# Changing a minibinder against phosphohistidine phosphatase SixA

The target is phosphohistidine phosphatase SixA from Methylophilaceae.

Target sequence: MVGVVKNLILWRHAEAVLIMPKQNDWERELTAKGVKQSQKMARWLKKHLPKDTLVLTSPALRAIQTSDAYTDLASIRDILKPEADIKDILTYVAESKAESVMLVGHQPWMGQVATYLLGLKGEPLSIKKGAIWWLRLSHDTSGLYKIYTVQTPKLLD

Starting binder, the first template: MPPDAYTLAAFLAEMAAAGPNPTAREVRRALRRFPGLSPYEQEGFVLYARWKERRRRRRRRRRR

Structure prediction before any mutation:
Amino acid sequence: MVGVVKNLILWRHAEAVLIMPKQNDWERELTAKGVKQSQKMARWLKKHLPKDTLVLTSPALRAIQTSDAYTDLASIRDILKPEADIKDILTYVAESKAESVMLVGHQPWMGQVATYLLGLKGEPLSIKKGAIWWLRLSHDTSGLYKIYTVQTPKLLD
Amino acid sequence: MPPDAYTLAAFLAEMAAAGPNPTAREVRRALRRFPGLSPYEQEGFVLYARWKERRRRRRRRRRR
């Protein structure tokens, strides 16, 4: 499906405020801690991520705020919304024709994407708030990916 | 190239050319010229501009 994308980087939004009565979910913001988590992760990403990486983010404000720590040029795409379907995401990424793509977004779809691309069975992988999972296309399989690295705000303390 | 990628790229280029700190009003005006973005995506751009406006105001207050 996404066999032409060499690098797929999954970045789950950082810590966000809890939803309040009558608040729209997509307007929930990062906490102060979430902002610091995003900044820490962004420093690492700026040192390691390929310069030509296509950055896509969910339209939920908490995801936009997360990606903002890395770049203010992320493409906001509703296909990455909290309730996204991974089939739609995988098709979109394959059609991008980019060599490297970073998706900023949410569980559970992010863990579902990782589980599918790694060829795993069972429950979807748990991706922590603010963490990145960097997957690379394997040269020795028919379209499967391997984990290149996993980074979390806690690991970078 | 994904559907609407051209429209999105053009919008991002216009925002970059307009300067570093467009207001939410300026963003909404620009979005009228790029109708290929969904309402959800458009609101994301507007919310982002508003958040950046608030962040700039907080930074000015802390400078003394």

Every structure and effect described here comes from a computed prediction of the interface, with nothing measured.

## 1. E41D+R55A

Q: If we swap in the E41D+R55A mutant, is the binder predicted to hold onto the target any differently?

A: Yes, its predicted hold is far weaker, and the template stays. In the binder's third helix, E41 forms a salt bridge with target R77 and a hydrogen bond to the backbone of target D78, while R55 pairs with target D68. With the acid shortened and the arginine removed, the binder cannot be placed reliably. Either change could be responsible.

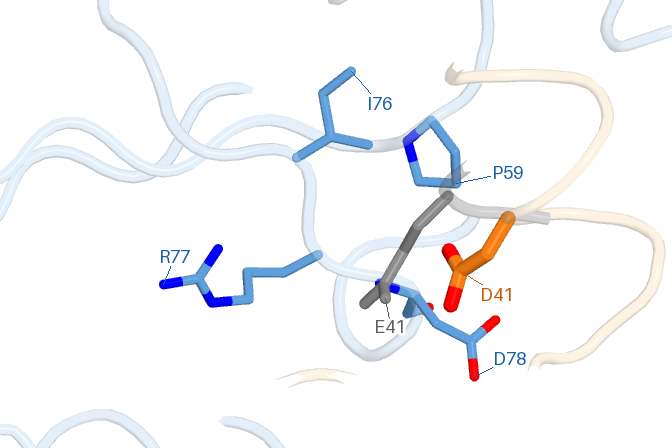
E41D near target P59, I76, R77 and D78, with the old side chain gray, the new one orange and target residues blue. In every panel, a dashed line is a polar contact in that particular model; the description keeps to bonds found in a majority of the models.

## 2. S38Y

Q: Tighter or looser predicted binding after S38Y?

A: Looser, so the template keeps S38. This loop serine hydrogen-bonds to target D78, whereas tyrosine only rests against it. The larger side chain probably carries its hydroxyl too far out to make the same bond.

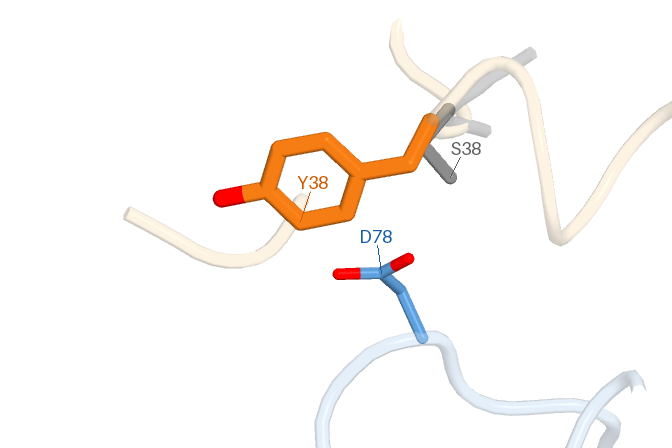
S38Y beside target D78.

## 3. W51Y+K52S

Q: Assume W51Y+K52S is introduced. Is binding to the target predicted to drop?

A: No, it is predicted to stay about level, and neither change is kept. Binder W51 lies against target Q65 and D68, while tyrosine reaches only Q65. Binder position 52 has no lasting contact either way. The binder also shifts, gaining contacts with target I64, L73 and S75 and losing some with R77, Y92 and E95. These may balance out.

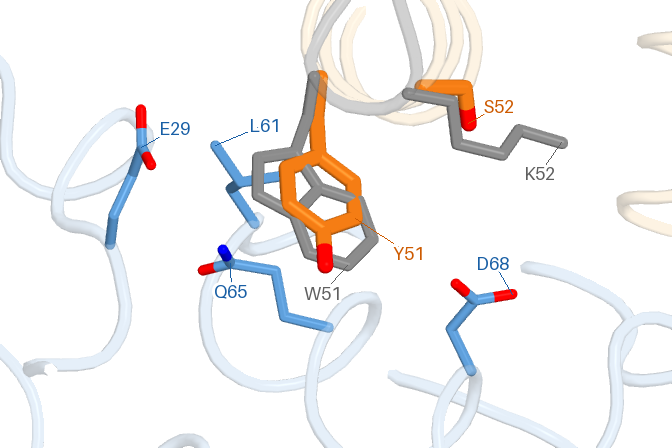
W51Y+K52S with target E29, L61, Q65 and D68.

## 4. F45Y

Q: Judge the F45Y mutant: does modelled binding to the target drop?

A: No, it climbs, and this mutant becomes the template. F45, in the binder's third helix, sits against target I76. Tyrosine keeps that contact and adds a hydrogen bond to the same residue's backbone, and binder E41 now touches it too. The likely benefit is a hydroxyl that finds a polar partner while the ring stays packed.

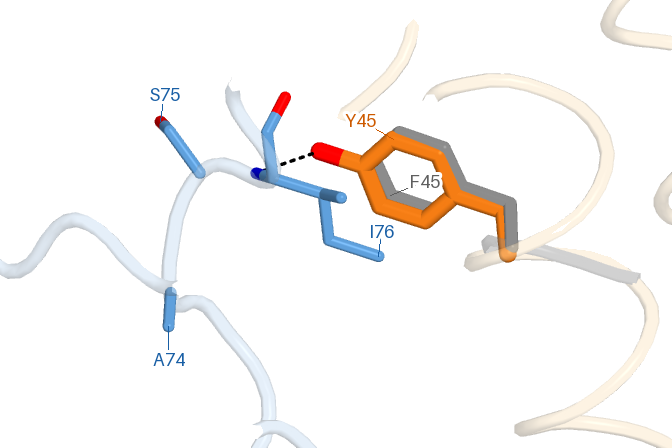
F45Y beside target A74, S75 and I76.

## 5. Y48K

Q: Does Y48K cost us anything in predicted binding?

A: No real cost; it holds, and the template keeps Y48. This third-helix tyrosine lies against target I64, D68 and D72 and hydrogen-bonds to D68. Lysine still touches target I64 and bonds to the backbone of D72, while binder K52 gains a salt bridge with target D68. The new polar contacts may make up for the missing ring.

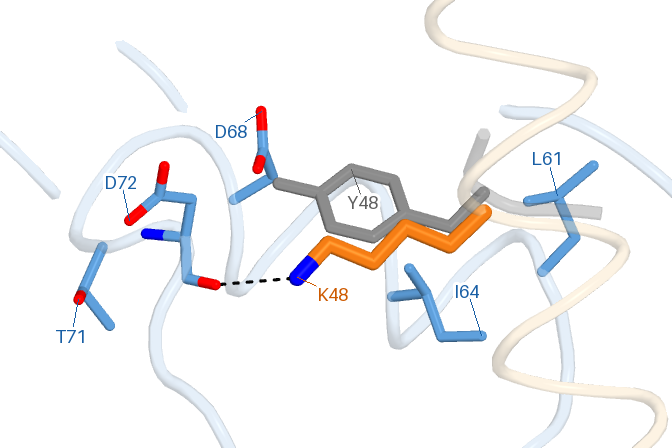
Y48K among target L61, I64, D68, T71 and D72.

## 6. E43D

Q: If we swap in E43D, does the modelled binder hold on any differently?

A: Not really; it is much as before, and the template is unchanged. E43, in the binder's third helix, sits near another negative charge, target E27. The shorter aspartate avoids that pairing but finds no stable partner, which suggests the repulsion costs little.

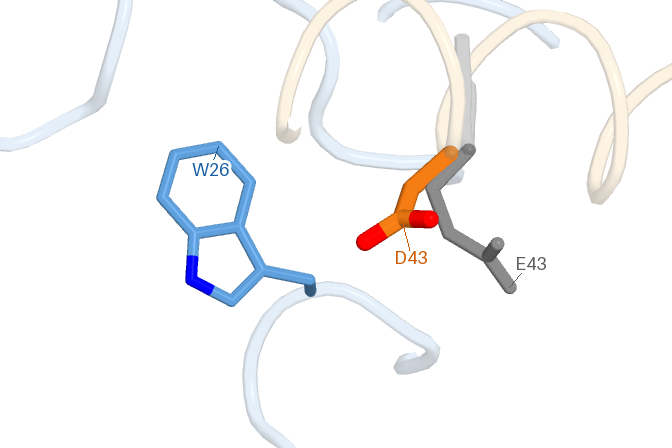
E43D near target W26.

## 7. L12I

Q: Is binding expected to be tighter or looser after L12I?

A: Neither, really, so L12 stays. From the binder's first helix, both leucine and isoleucine merely graze target L73 and S75. With so little contact, the branching of the side chain probably matters little.

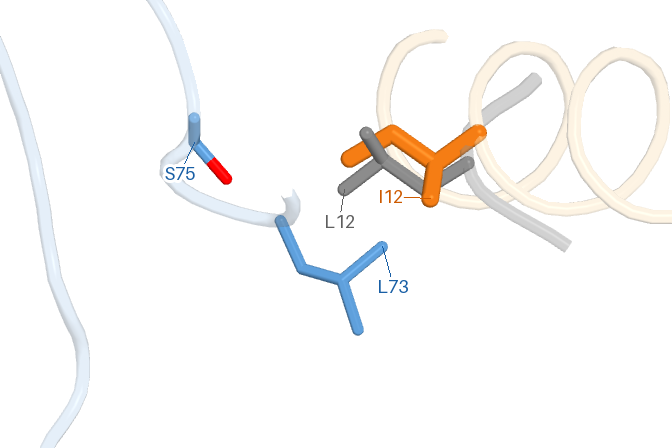
L12I near target L73 and S75.

## 8. L8Y+K52N

Q: Suppose we introduce L8Y+K52N. Is binding predicted to drop?

A: Yes, it is predicted to drop, and the template stands. L8, in the binder's first helix, touches target R77. Tyrosine keeps this, adds target S75 and hydrogen-bonds to the backbone of target I76. Binder position 52 has no persistent contact before or after. These contacts do not explain the loss, and neither change can be singled out.

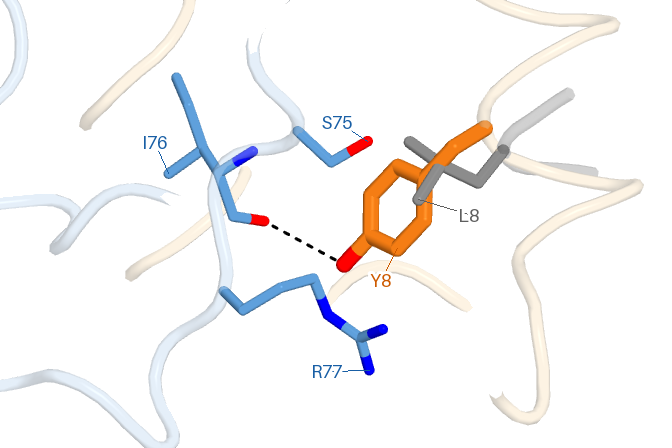
L8Y beside target S75, I76 and R77.

## 9. E41R

Q: Judge the E41R mutant: does computed binding drop?

A: Yes, it drops steeply, so E41 stays. The glutamate's salt bridge with target R77 and its bond to the backbone of target D78 give way to a complex with no dependable arrangement. A positive side chain facing the target's arginine plausibly turns attraction into repulsion.

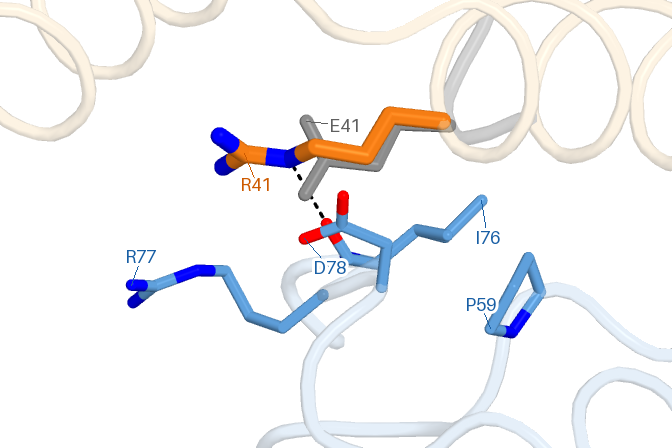
E41R with target P59, I76, R77 and D78.

## 10. W51Q

Q: Is W51Q expected to cost us anything in binding?

A: Yes, a great deal of predicted binding is lost, and the template keeps W51. The tryptophan covers Q65 and D68 on a target helix, but with glutamine the binder's position becomes uncertain. A flexible polar side chain apparently cannot replace the broad, flat ring.

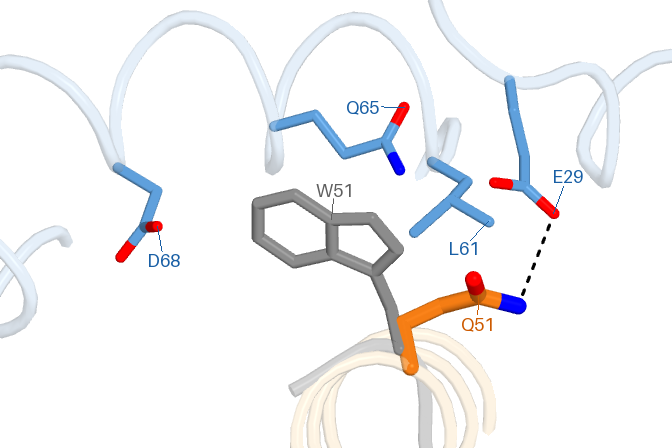
W51Q with target E29, L61, Q65 and D68.

## 11. W51Y

Q: If we swap in W51Y alone, is the binder predicted to hold on any differently?

A: Yes, it loses hold in the prediction, so W51 stays. Tyrosine keeps the contact with target Q65 but gives up D68, and binder E41 parts from target I76. The loss is milder than with glutamine, suggesting that a smaller ring does part of the job. Mutant 3 tolerates this change, but it also carries K52S, has a shifted pose and comes from an earlier template.

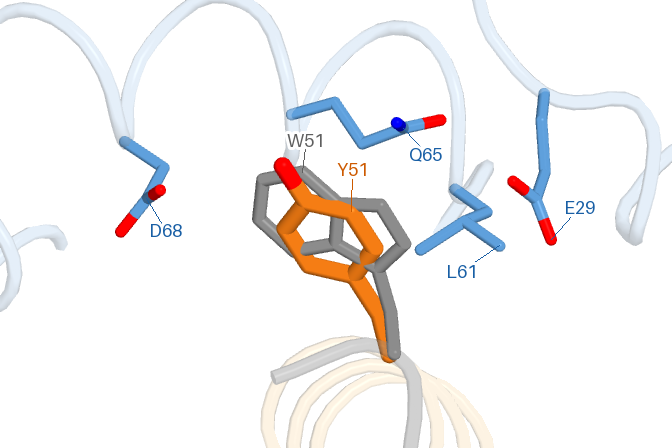
W51Y with target E29, L61, Q65 and D68.

## 12. Y48L

Q: Tighter or looser modelled binding after Y48L?

A: Looser, and the template keeps Y48. Leucine still meets target I64 and D68, but loses the contact with D72 and the hydrogen bond to D68. New salt bridges from binder K52 to both target aspartates do not rescue it. Since lysine is tolerated here and makes a hydrogen bond, reach and a polar tip may both matter.

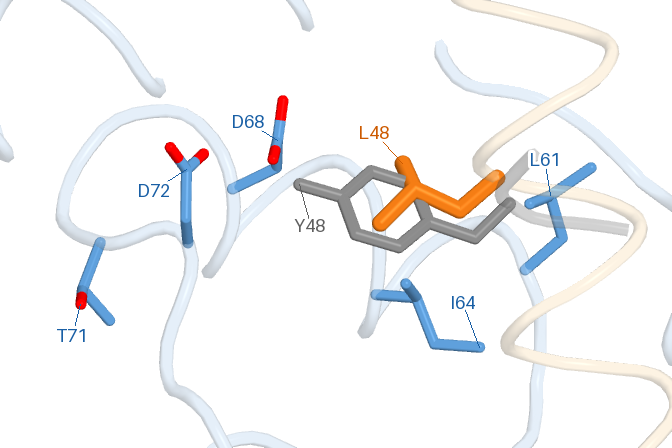
Y48L among target L61, I64, D68, T71 and D72.

## 13. L8I

Q: Assume L8I is introduced. Is binding predicted to drop?

A: No, it is predicted to rise, and L8I joins F45Y in the template. Where leucine touches only target R77, isoleucine touches S75 as well. Binder D4 also meets target R77, and binder P2 regains target E95. Branching closer to the backbone may fit this target loop more snugly without adding bulk.

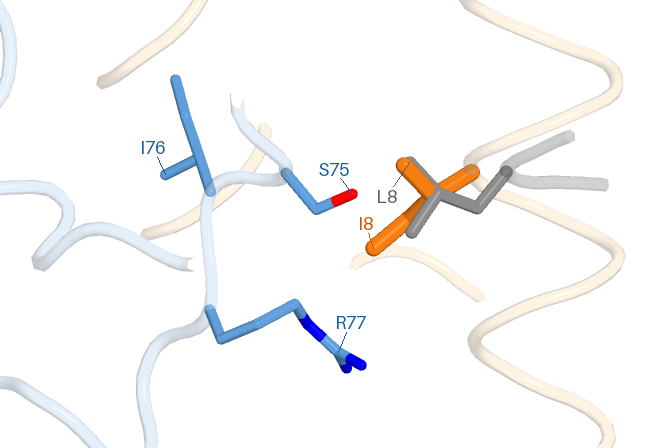
L8I beside target S75, I76 and R77.

## 14. Y45S

Q: Judge the Y45S mutant: does predicted binding drop?

A: Yes, it drops sharply, so Y45 stays. Tyrosine both presses against target I76 and bonds to its backbone, whereas serine hardly reaches it. The binder's first helix also changes partners: I8 leaves target S75 and R77, while binder Y6 and T7 pick up contacts along the same loop. A hydroxyl seems of little use here without the ring that positions it and fills the space.

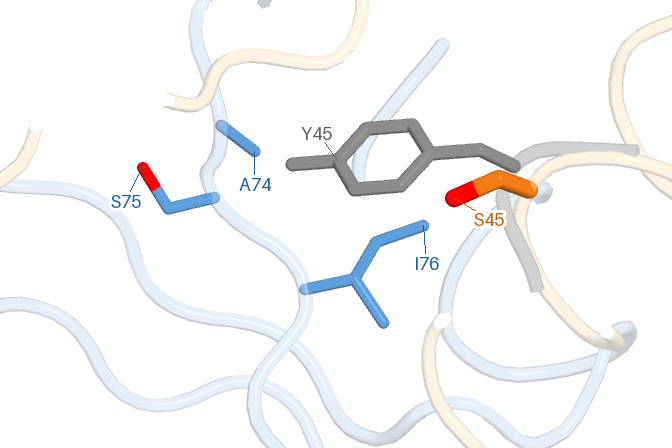
Y45S beside target A74, S75 and I76.

## 15. E41K+L47F

Q: Does E41K+L47F cost us anything in computed binding?

A: Yes, much of it is lost, and neither change is kept. In the template, E41 pairs with target R77, and L47, further along the binder's third helix, touches target E27 and L61. The mutant has no trustworthy placement. The charge reversal echoes E41R and could be enough to explain this, but the effect of L47F alone is unknown.

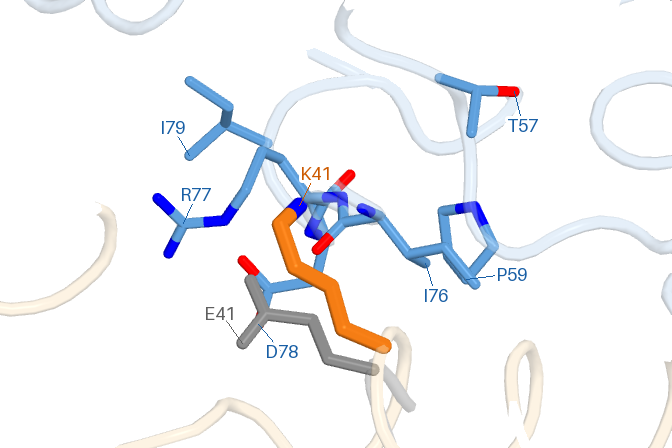
E41K, with the mutant laid onto the template's pose, among target T57, P59, I76, R77, D78 and I79.

## 16. R54K

Q: If we swap in R54K, is the binder expected to hold on any differently?

A: Not really; the prediction is about the same, and R54 stays. From the binder's third helix, either side chain forms a salt bridge with target E29. A long, positively charged residue of either kind seems to serve.

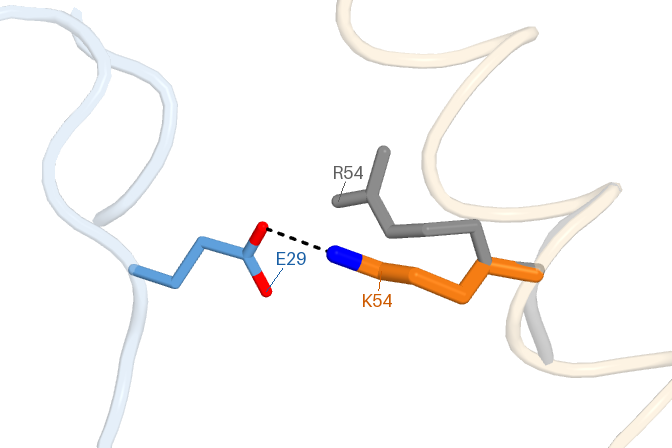
R54K beside target E29.

## 17. E43H+Y48R

Q: Tighter or looser predicted binding after E43H+Y48R?

A: Looser, so the template stands. Histidine removes the negative charge near target E27 but only brushes that residue and target N24. Arginine keeps target I64 and bonds to the backbone of target A74, giving up the tyrosine's contacts with target D68 and D72. Binder D4 also loses a salt bridge with target R77, though binder Y40 gains contact with target D78 and K81. The losses may outweigh the gains, but neither change is tested alone.

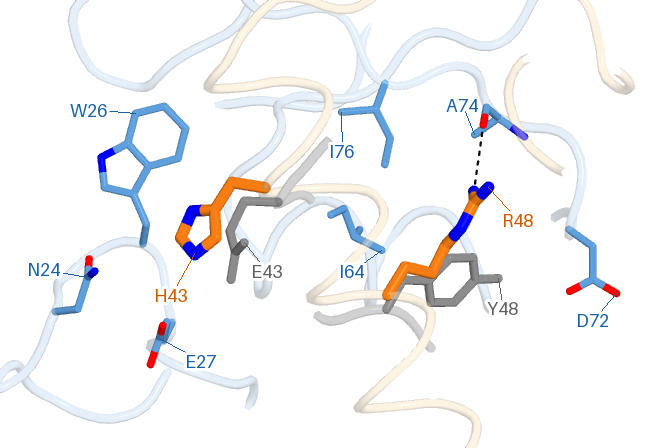
E43H+Y48R with target N24, W26, E27, I64, D72, A74 and I76.

## 18. Y40S+E43R

Q: Suppose we introduce Y40S+E43R. Is binding predicted to drop?

A: No, it is predicted to rise, and this mutant becomes the template. Y40, early in the binder's third helix, lies against target W26 and P59. Serine keeps target P59 and adds a hydrogen bond to target D78. Arginine takes over the contact with target W26 and ends the like-charge pairing with target E27. Elsewhere, binder P2, I8 and L12 gain target R77, L73 and D72 respectively, while binder D4 leaves target R77 and binder P2 leaves target E95. Arginine often lies well against aromatic rings, and the small serine may make room for it, but the credit belongs to the pair.

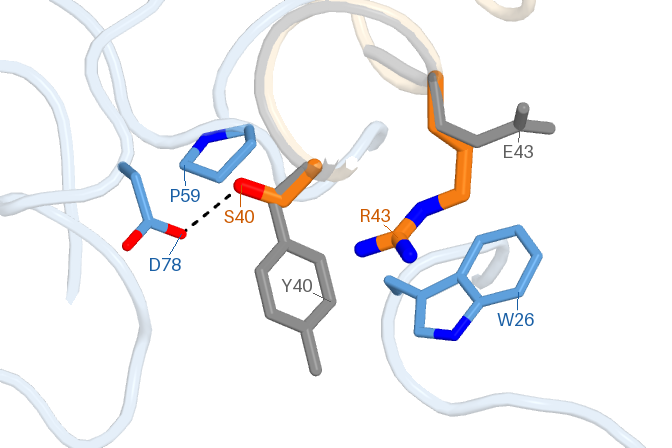
Y40S+E43R with target W26, P59 and D78.

## The resulting design

The best design carries L8I+Y40S+E43R+F45Y. It is predicted to bind far better than the starting binder, and its interface is modelled with confidence.

Final sequence: MPPDAYTIAAFLAEMAAAGPNPTAREVRRALRRFPGLSPSEQRGYVLYARWKERRRRRRRRRRR

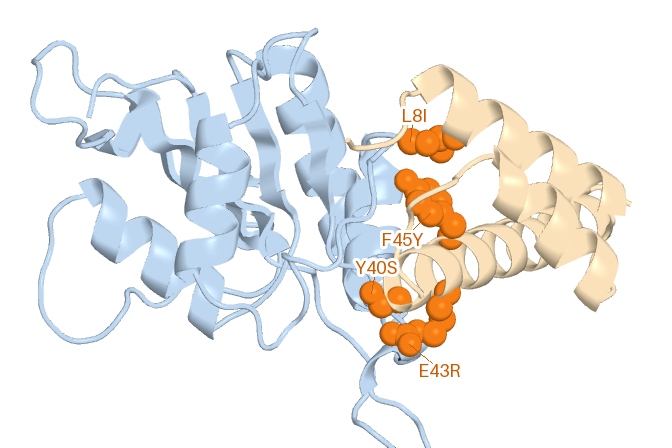
The whole final complex, with the target pale blue, the binder pale orange and side chains that differ from the start as orange spheres.

## What this target wants from a binder

The predictions favor an interface carried by positions 41, 45, 48 and 51 of the binder's third helix. Glutamate at 41 pairs with target R77 and bonds to the backbone of target D78. Tyrosine at 45 gives target I76 both a ring to rest against and a hydrogen bond to its backbone. Binder position 48 suits a long side chain that covers target I64 and ends in a hydrogen-bonding group, with tyrosine and lysine faring about equally. At binder position 51, the broad ring of tryptophan does best against target Q65 and D68.

Around that core, the predictions favor isoleucine at binder position 8, beside the target loop containing L73. They also favor binder S40 together with R43, facing target D78 and W26 respectively. Arginine or lysine at binder position 54 can pair with target E29, and leucine or isoleucine serves at binder position 12.

The binder changes to avoid, on these predictions, are a positive charge at 41, loss of the ring at 45 or 51, leucine at 48 and a bulky tyrosine in place of S38. Extra contacts alone are a poor guide, since L8Y+K52N adds some and is still predicted to bind less well.